Substitutions in an antibody Fv against a Megamonas funiformis DUF4318 protein

The target is a DUF4318 domain-containing protein from Megamonas funiformis, or possibly one domain of it: MFNLLKKVIYIPLKDNPNPNFIEIQDLINQYCKEYNYTLRFIDNKEIEIDGKKYVYSKDFESGSRGNYAIKCIEK

The starting Fv, numbered sequentially along each chain, is: VH: DVQLQESGPSLVKPSQTLSLTCSVTGDSVTRMLWSWIRKFPGNRLEYMGYVLFDGSTSYNPSLKSRISITRDTSKNQYYLDLNSVTTEDTATYYCANLIQGYWGQGTLVTVSA VL: DIVLTQSPATLSVTPGNSVSLSCRASQSISTYLHWYQQKSHESPRLLIKFAKRSLSGIPSRFSGSGSGTDFTLSINSVETEDFGMYFCQQTNTNNFTFGGGTKLEIK

This is the structural model for those sequences.
């Protein structure tokens, strides 16, 4: 039995480690424009990037590797 | 290329409802948030409210007893209804996507007898 | 409600000189402060978002600074097309209030 790998997209935060809802929308939109992806917001938990659905949330990568990012996990 | 266009009456009588339409092309009214703003004589801007991608709304508390913002996703339009207007509601009304910085050209609405 | 107080109300400047416009918030708004330019008979134009982030196509002479309650829009070497109204706006709360504006005019 194969487990399919789900795509994960990390959208880095900028100079504010605790973005509100307005900044989160702007960061996702800016990322999608930079990579020429289409973007559709579905609700407060789901977005569609380049035709694929993702669950998104603010997430923290602790330790030396990480900063807060917007984590998008393919459904 | 995103364009916003306000439409509606230019003259409304006191006590009536001001109703405006914002027609959006190049983007969907179900994406991000969509706002109404007005500019009074004397260059004062007032934020009025928004409708969000999920259909929820938020209003300026000073207007919340009189304002309604709705949308029609099939027409890709959103609307402003402002009830019980007075001459103090005379202003240029703009629709805008504030996050992306897109604004309509504005429409002057005069409230007079 | 968050009140944004812009100062000065009017700023007269000779082209080529630099200016700073102030916006003060009645309580902390973190970095959720945005700057607009509005010329006569035009819609507002977003210059700076989230205190410091310039939009694409905005001349580099415009820059923003500040966080919390005190914010500044700086214009280095003002050009003749820069004259007009400047507004700040906050999005820390869902009532996206505007400041009263600063008129930038030729000296």
């Amino acid at each position: 039995m194969f487990n399919l790998l789900k795509k994960v997209i990390y959208i880095p935060l900028k100079d504010n480690p605790n973005p509100n809802f307005i900044e989160i929308q702007d960061l996702i939109n800016q990322y999608c424009k930079e990579y020429n992806y289409t973007l559709r917001f579905i609700d407060n938990k789901e977005i569609e990037i380049d035709g694929k659905k993702y669950v998104y949330s603010k997430d923290f990568e602790s330790g030396s590797r990480g900063n807060y990012a917007i984590k998008c996990i393919e459904k | 290329d995103v364009q916003l266009q306000e439409s509606g009456p230019s003259l409304v009588k006191p006590s009536q409802t001001l109703s405006l339409t914002c027609s959006v092309t190049g983007d969907s009214v179900t994406r991000m948030l969509w706002s109404w703003i007005r500019k009074f004589p004397g260059n004062r801007l007032e934020y009025m409210g928004y409708v969000l991608f999920d259909g929820s709304t938020s209003y300026n508390p000073s207007l919340k007893s009189r304002i309604s913002i709705t949308r029609d996703t099939s027409k890709n339009q959103y609307y402003l209804d402002l009830n019980s207007v007075t001459t103090e509601d005379t202003a240029t009304y703009y629709c805008a996507n504030l996050i992306q910085g897109y604004w309509g050209q504005g429409t002057l609405v005069t409230v007079s007898a | 409600d968050i009140v944004l107080t812009q100062s000065p109300a009017t700023l007269s400047v000779t082209p080529g000189n630099s200016v700073s416009l102030s916006c003060r918030a009645s309580q902390s708004i973190s970095t959720y402060l945005h700057w607009y330019q509005q010329k006569s008979h035009e819609s507002p134009r977003l210059l700076i978002k989230f205190a410091k982030r310039s939009l694409s196509g905005i001349p580099s002479r415009f820059s923003g600074s500040g966080s919390g309650t005190d914010f500044t829009l700086s214009i280095n070497s003002v050009e003749t097309e820069d004259f007009g109204m400047y507004f700040c706006q906050q999005t820390n709360t869902n009532n996206f209030t505007f400041g009263g504006g600063t008129k930038l005019e030729i000296k």

All structures and effects on binding described here are computational predictions, not measurements.

The first step, VH R31N/L33V with VL N92Y, outperforms the starting design in silico. In CDR-H1, VH R31 hydrogen bonds to target N29 and lies against L39, whereas the shorter asparagine bonds to the backbone of L39, in a target strand. VH 33 and VL 92 stay marginal, and VL F50 loses contact with target I22. The backbone bond may explain the gain, though no substitution is isolated. This variant becomes the working design.

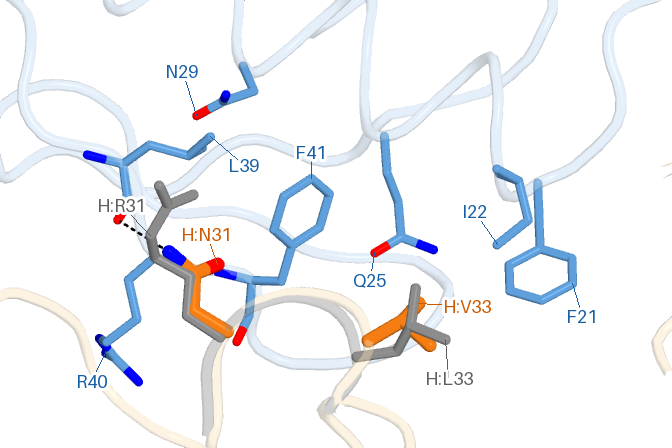
VH R31N and L33V near target Q25, N29 and L39, with old side chains in gray, new ones in orange and target residues in blue. These views use one predicted model apiece and draw its polar contacts as dashes; the text follows the consensus of the predictions, so the two can differ.

The next step, VH F53L with VL Y92D/F96L, is predicted to be strongly deleterious. In the working design, VH F53 in CDR-H2 covers target Q25, F41, I42 and D43, and VL F96 in CDR-L3 rests on I22, while VL Y92 only grazes N20. The variant cannot be placed reliably on the target. Shrinking both aromatic residues may remove too much packing, and the variant is dropped.

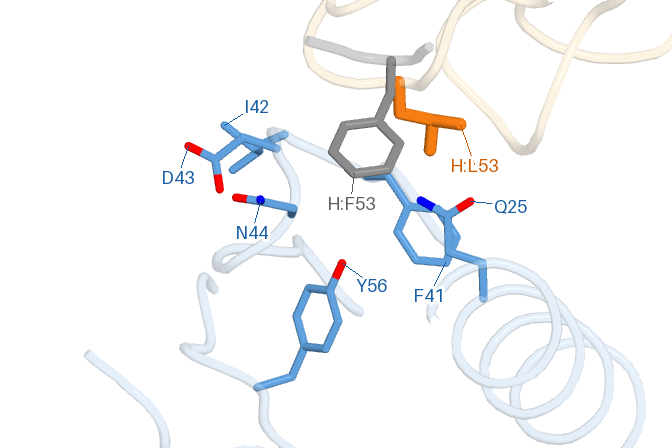
VH F53L beside target Q25, F41, I42 and D43.

VH L52N alone is predicted to be beneficial. The CDR-H2 leucine lies against target F21, while the similarly sized asparagine hydrogen bonds to Q25, suggesting that a polar partner suits this face of the target helix. VH V33 and VL F50 also settle against target I22, and VH Q100 bonds to N29, although VH F53 leaves Q25. The asparagine is kept.

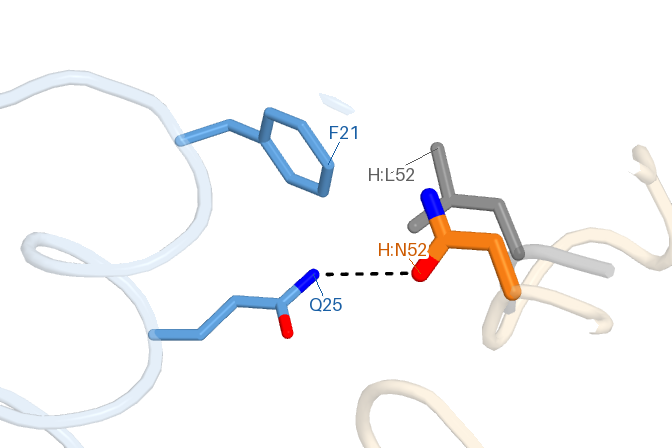
VH L52N with target F21 and Q25.

With VH F53I, the design outperforms the working design in silico. Isoleucine keeps the contacts with target F41 and D43 but gives up I42. Nearby, VH N31 adds a hydrogen bond to the target's F41 backbone and touches R40, and the VH V33 backbone bonds to Q25. The smaller, branched side chain may let CDR-H1 seat better against the strand. That apparently outweighs the loss of VH V33 packing on target I22 and of the bonds from VH Q100 and Y102 to N29 and K33. The substitution is carried forward.

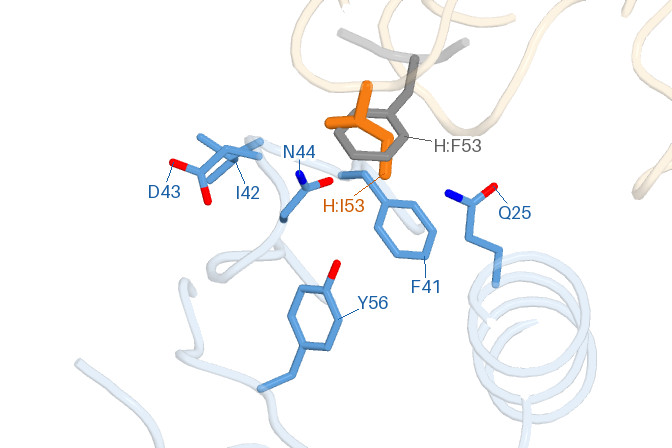
VH F53I beside target Q25, F41, I42 and D43.

Combining VH Y50D with VL T31L/Y32F is predicted to be highly deleterious, and no dependable pose emerges. VL Y32 in CDR-L1 hydrogen bonds to target N16, E23 and the N20 backbone, which phenylalanine cannot do without a hydroxyl. VH Y50D also replaces a ring lying against target F21 with a small charged group. Either loss could be responsible, while VL T31 only brushes target D15. None of these is kept.

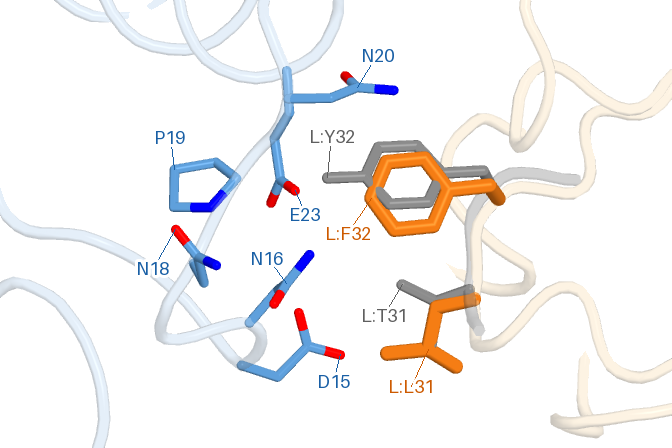
VL Y32F and T31L laid onto the earlier design's pose, near target D15, N16, N20 and E23.

VH N52D with VL F50Q/R53K underperforms by a wide margin in silico. VH D52 retains the asparagine's contacts with target F21 and Q25, so the visible damage is in CDR-L2. VL F50 spans target I22, E23 and D26, but glutamine offers only a hydrogen bond to D26. VL R53 forms salt bridges with target D15 and E23, whereas lysine bonds to Q30 and sits near the like charge of K14. VL K49 also loses its packing against target D26. These losses plausibly explain the result, though a cost from the new VH charge cannot be excluded. The working design stands.

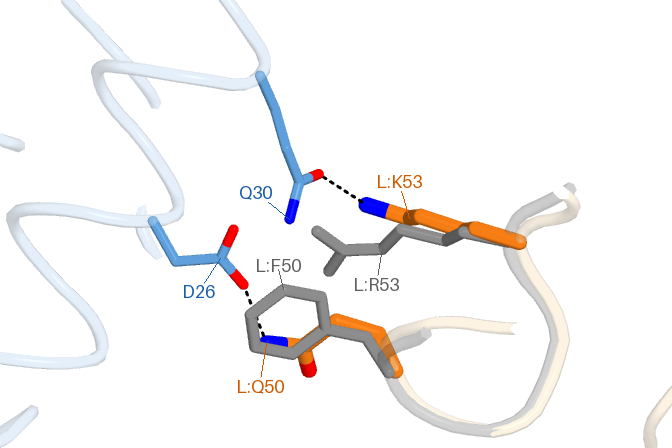
VL R53K and F50Q near target D26 and Q30, with the old binder laid onto the new pose.

A strongly deleterious effect is predicted for VH N31R/N52V with VL F50L, which has no reliable pose. The step removes the asparagines that bond to the target's strand backbone and to Q25, along with the ring over I22, E23 and D26. Valine has no side-chain hydrogen bonding group, and arginine may be too long for the close approach to the strand. The causes cannot be separated, and the step is discarded.

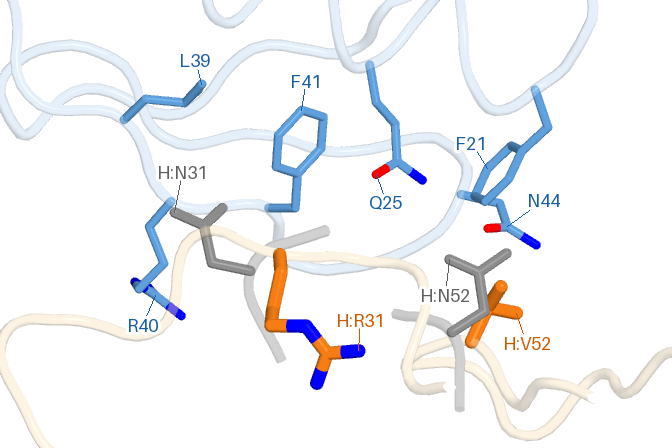
VH N31R and N52V with target F21, Q25, L39, R40 and F41.

On its own, VH D54T is predicted to be severely deleterious. The CDR-H2 aspartate lies against target N44 and hydrogen bonds to it, and with threonine the complex is no longer modelled with confidence. A branched, neutral side chain may miss N44 or alter the shape of the loop. The aspartate stays.

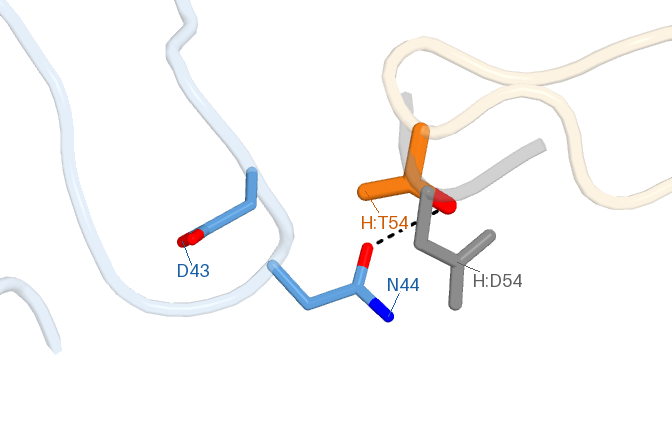
VH D54T next to target D43 and N44.

VH N31F/N52Q/Q100Y greatly underperforms the working design in silico. VH F31 forfeits the bonds to the target's L39 and F41 backbone and merely skims Q25. VH Q52, one methylene longer than asparagine, loses the Q25 bond and has little contact with F21. VH Y100 in CDR-H3 gains packing against target N29, but VH M32, V33 and I53 each lose contact. Added bulk seems a poor replacement for well-placed hydrogen bonds, and the variant is set aside.

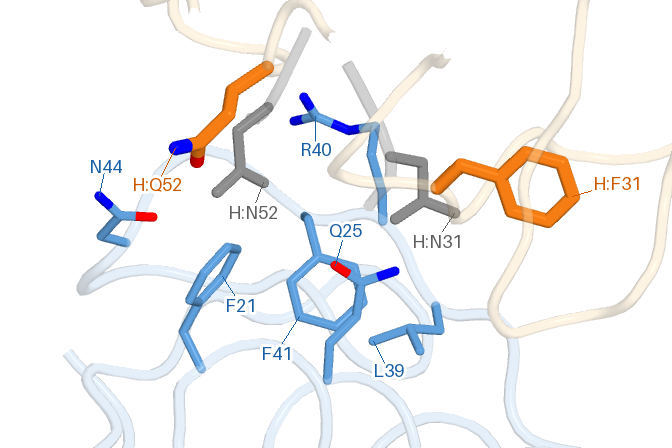
VH N31F and N52Q near target F21, Q25, L39 and F41.

The step VH M32F with VL Y92N/N94D is predicted to be beneficial. VH M32 touches target Q25, N29 and F41. Phenylalanine trades Q25 for L39, putting its ring against the hydrophobic L39 and F41 side chains beside the helix. VL 92, now back to its starting residue, and VL 94 remain on the fringe of target N20 and F21. The ring is the likeliest contributor, although it is not tested alone. This becomes the working design.

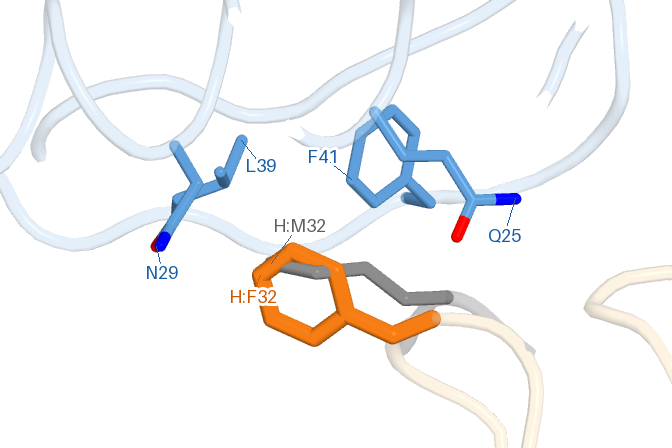
VH M32F among target Q25, N29, L39 and F41.

VH F32M/I53N/I99T underperforms in silico. Methionine shifts toward target Q25 and D26 and leaves L39. VH N53 retains F41 but loses Q25 and D43, and VH T99 hardly reaches the helix surface that isoleucine covers at I22, Q25 and D26. VH Y50 also leaves target F21, and the VH V33 bond to Q25 disappears. New contacts from VH N31 to target F41 and from VH Q100 to N29 and K33 apparently fail to repay the lost packing, so the working design is unchanged.

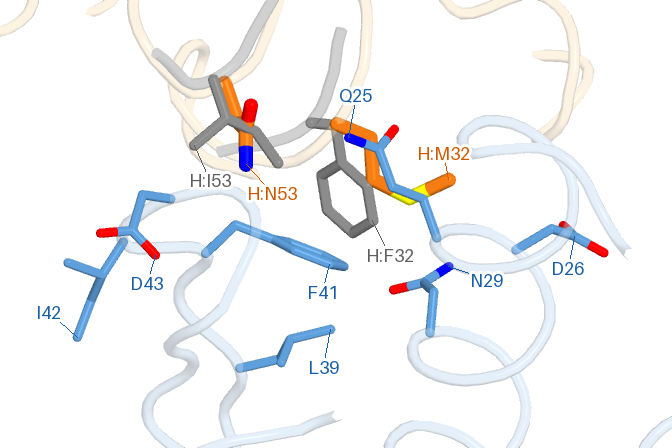
VH F32M and I53N with target Q25, D26, N29, L39, F41 and D43.

For VH F32W/I53D with VL F50L, the prediction is strongly deleterious, with no trustworthy pose. Tryptophan may overfill the space by target L39 and F41, and aspartate would bring a negative charge beside target D43. Leucine again removes the VL ring from target I22, E23 and D26. Any of these could contribute, and none is adopted.

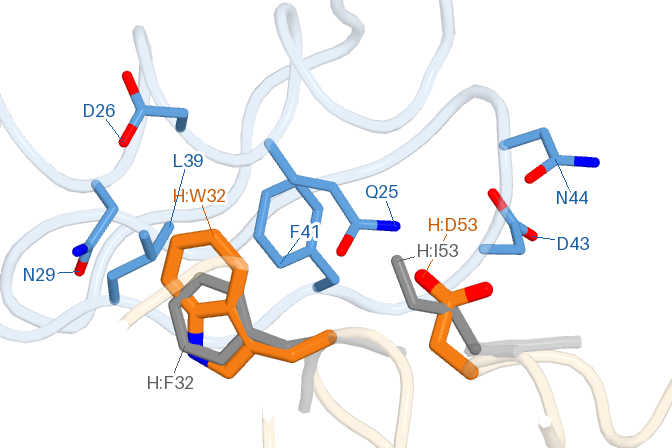
VH F32W and I53D laid onto the earlier design's pose, near target N29, L39, F41 and D43.

VH T30E/I99L with VL F96Y underperforms substantially in silico. VH 30 stays peripheral to target F41. Leucine at VH 99 keeps target I22 but loses Q25 and D26, suggesting that shape matters here as well as hydrophobicity. VL Y96 only grazes target F21 and I22, where phenylalanine sits firmly on I22. VH V33 gains target I22 but loses its Q25 bond, while VH N52 and VL F50 lose packing on F21 and I22, respectively. The variant is not kept.

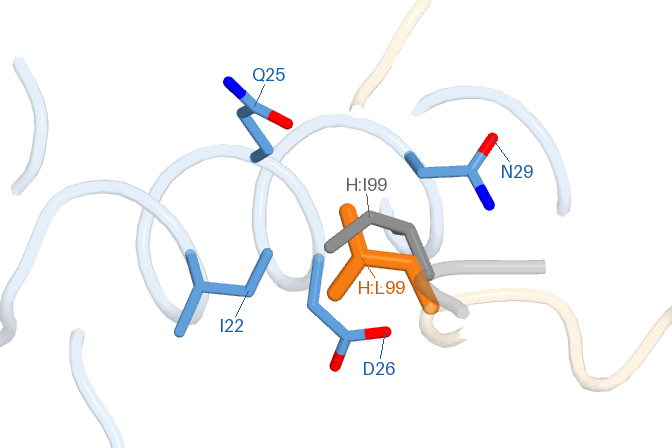
VH I99L against target I22, Q25, D26 and N29.

VL N95H is predicted to be neutral. Neither side chain makes a persistent contact with the target from this CDR-L3 position, which fits the lack of effect. The working design keeps asparagine.

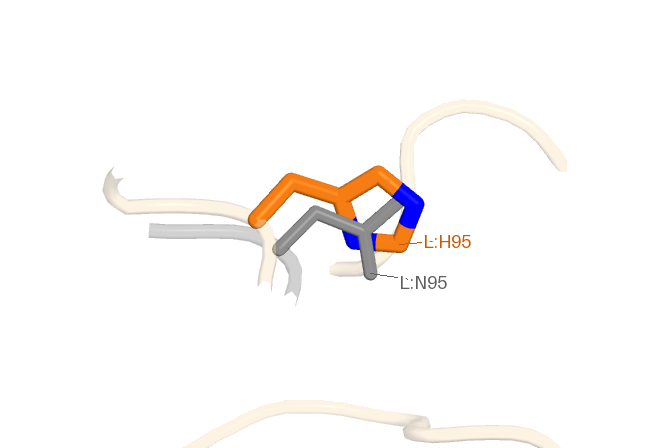
VL N95H, with no target residue close enough to be drawn.

The single substitution VH N52T is predicted to be strongly deleterious. Asparagine rests against target F21 and bonds to Q25, while the shorter threonine scarcely reaches either. VH V33 and I53 lose their Q25 contacts too. Polarity alone therefore seems insufficient, and the asparagine, which probably helps organize its neighbors around Q25, is retained.

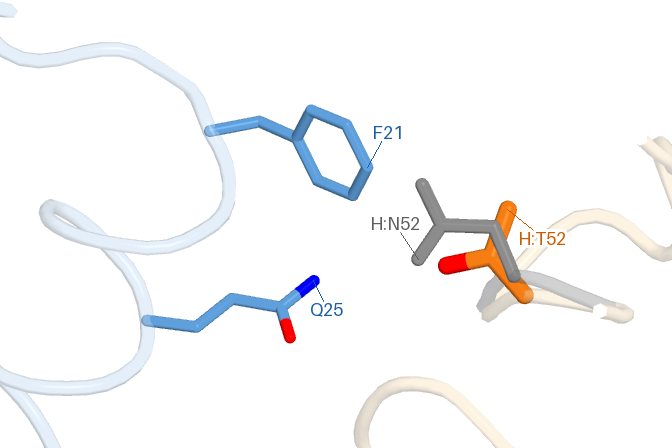
VH N52T with target F21 and Q25.

The best design overall carries VH R31N/M32F/L33V/L52N/F53I and VL N94D. It far outperforms the starting design in silico and has a confidently modelled interface.

Its sequence is: VH: DVQLQESGPSLVKPSQTLSLTCSVTGDSVTNFVWSWIRKFPGNRLEYMGYVNIDGSTSYNPSLKSRISITRDTSKNQYYLDLNSVTTEDTATYYCANLIQGYWGQGTLVTVSA VL: DIVLTQSPATLSVTPGNSVSLSCRASQSISTYLHWYQQKSHESPRLLIKFAKRSLSGIPSRFSGSGSGTDFTLSINSVETEDFGMYFCQQTNTDNFTFGGGTKLEIK

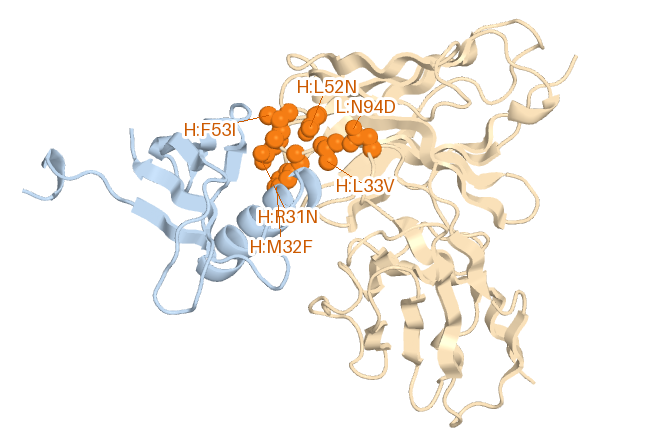
The final complex, with the target in pale blue, the binder in pale orange and side chains that differ from the start as orange spheres.

The predictions favor a binder that covers the target's F21 to N29 helix face and the neighboring strand, combining close packing with short polar side chains. On VH, that means N31 bonding to the target's L39 and F41 backbone, F32 against L39 and F41, I53 beside F41, Y50 against F21, and I99 across I22, Q25 and D26. Single substitutions give the firmest support, favoring asparagine over leucine or threonine at VH 52, isoleucine over phenylalanine at VH 53, and aspartate over threonine at VH 54, facing target N44.

On VL, the models favor keeping the Y32 hydroxyl for target N16, N20 and E23, the F50 and F96 rings on target I22, and the T91 backbone bond to target N20. The positive charges of VL K49 and R53 complement the target's acidic D26, D15 and E23. Changes to avoid, on evidence mostly from combined substitutions, are bulk at VH 31, polar residues at VH 53, replacing VH I99, and removing the VL rings or the Y32 hydroxyl. VL 95, away from the target, appears tolerant of change.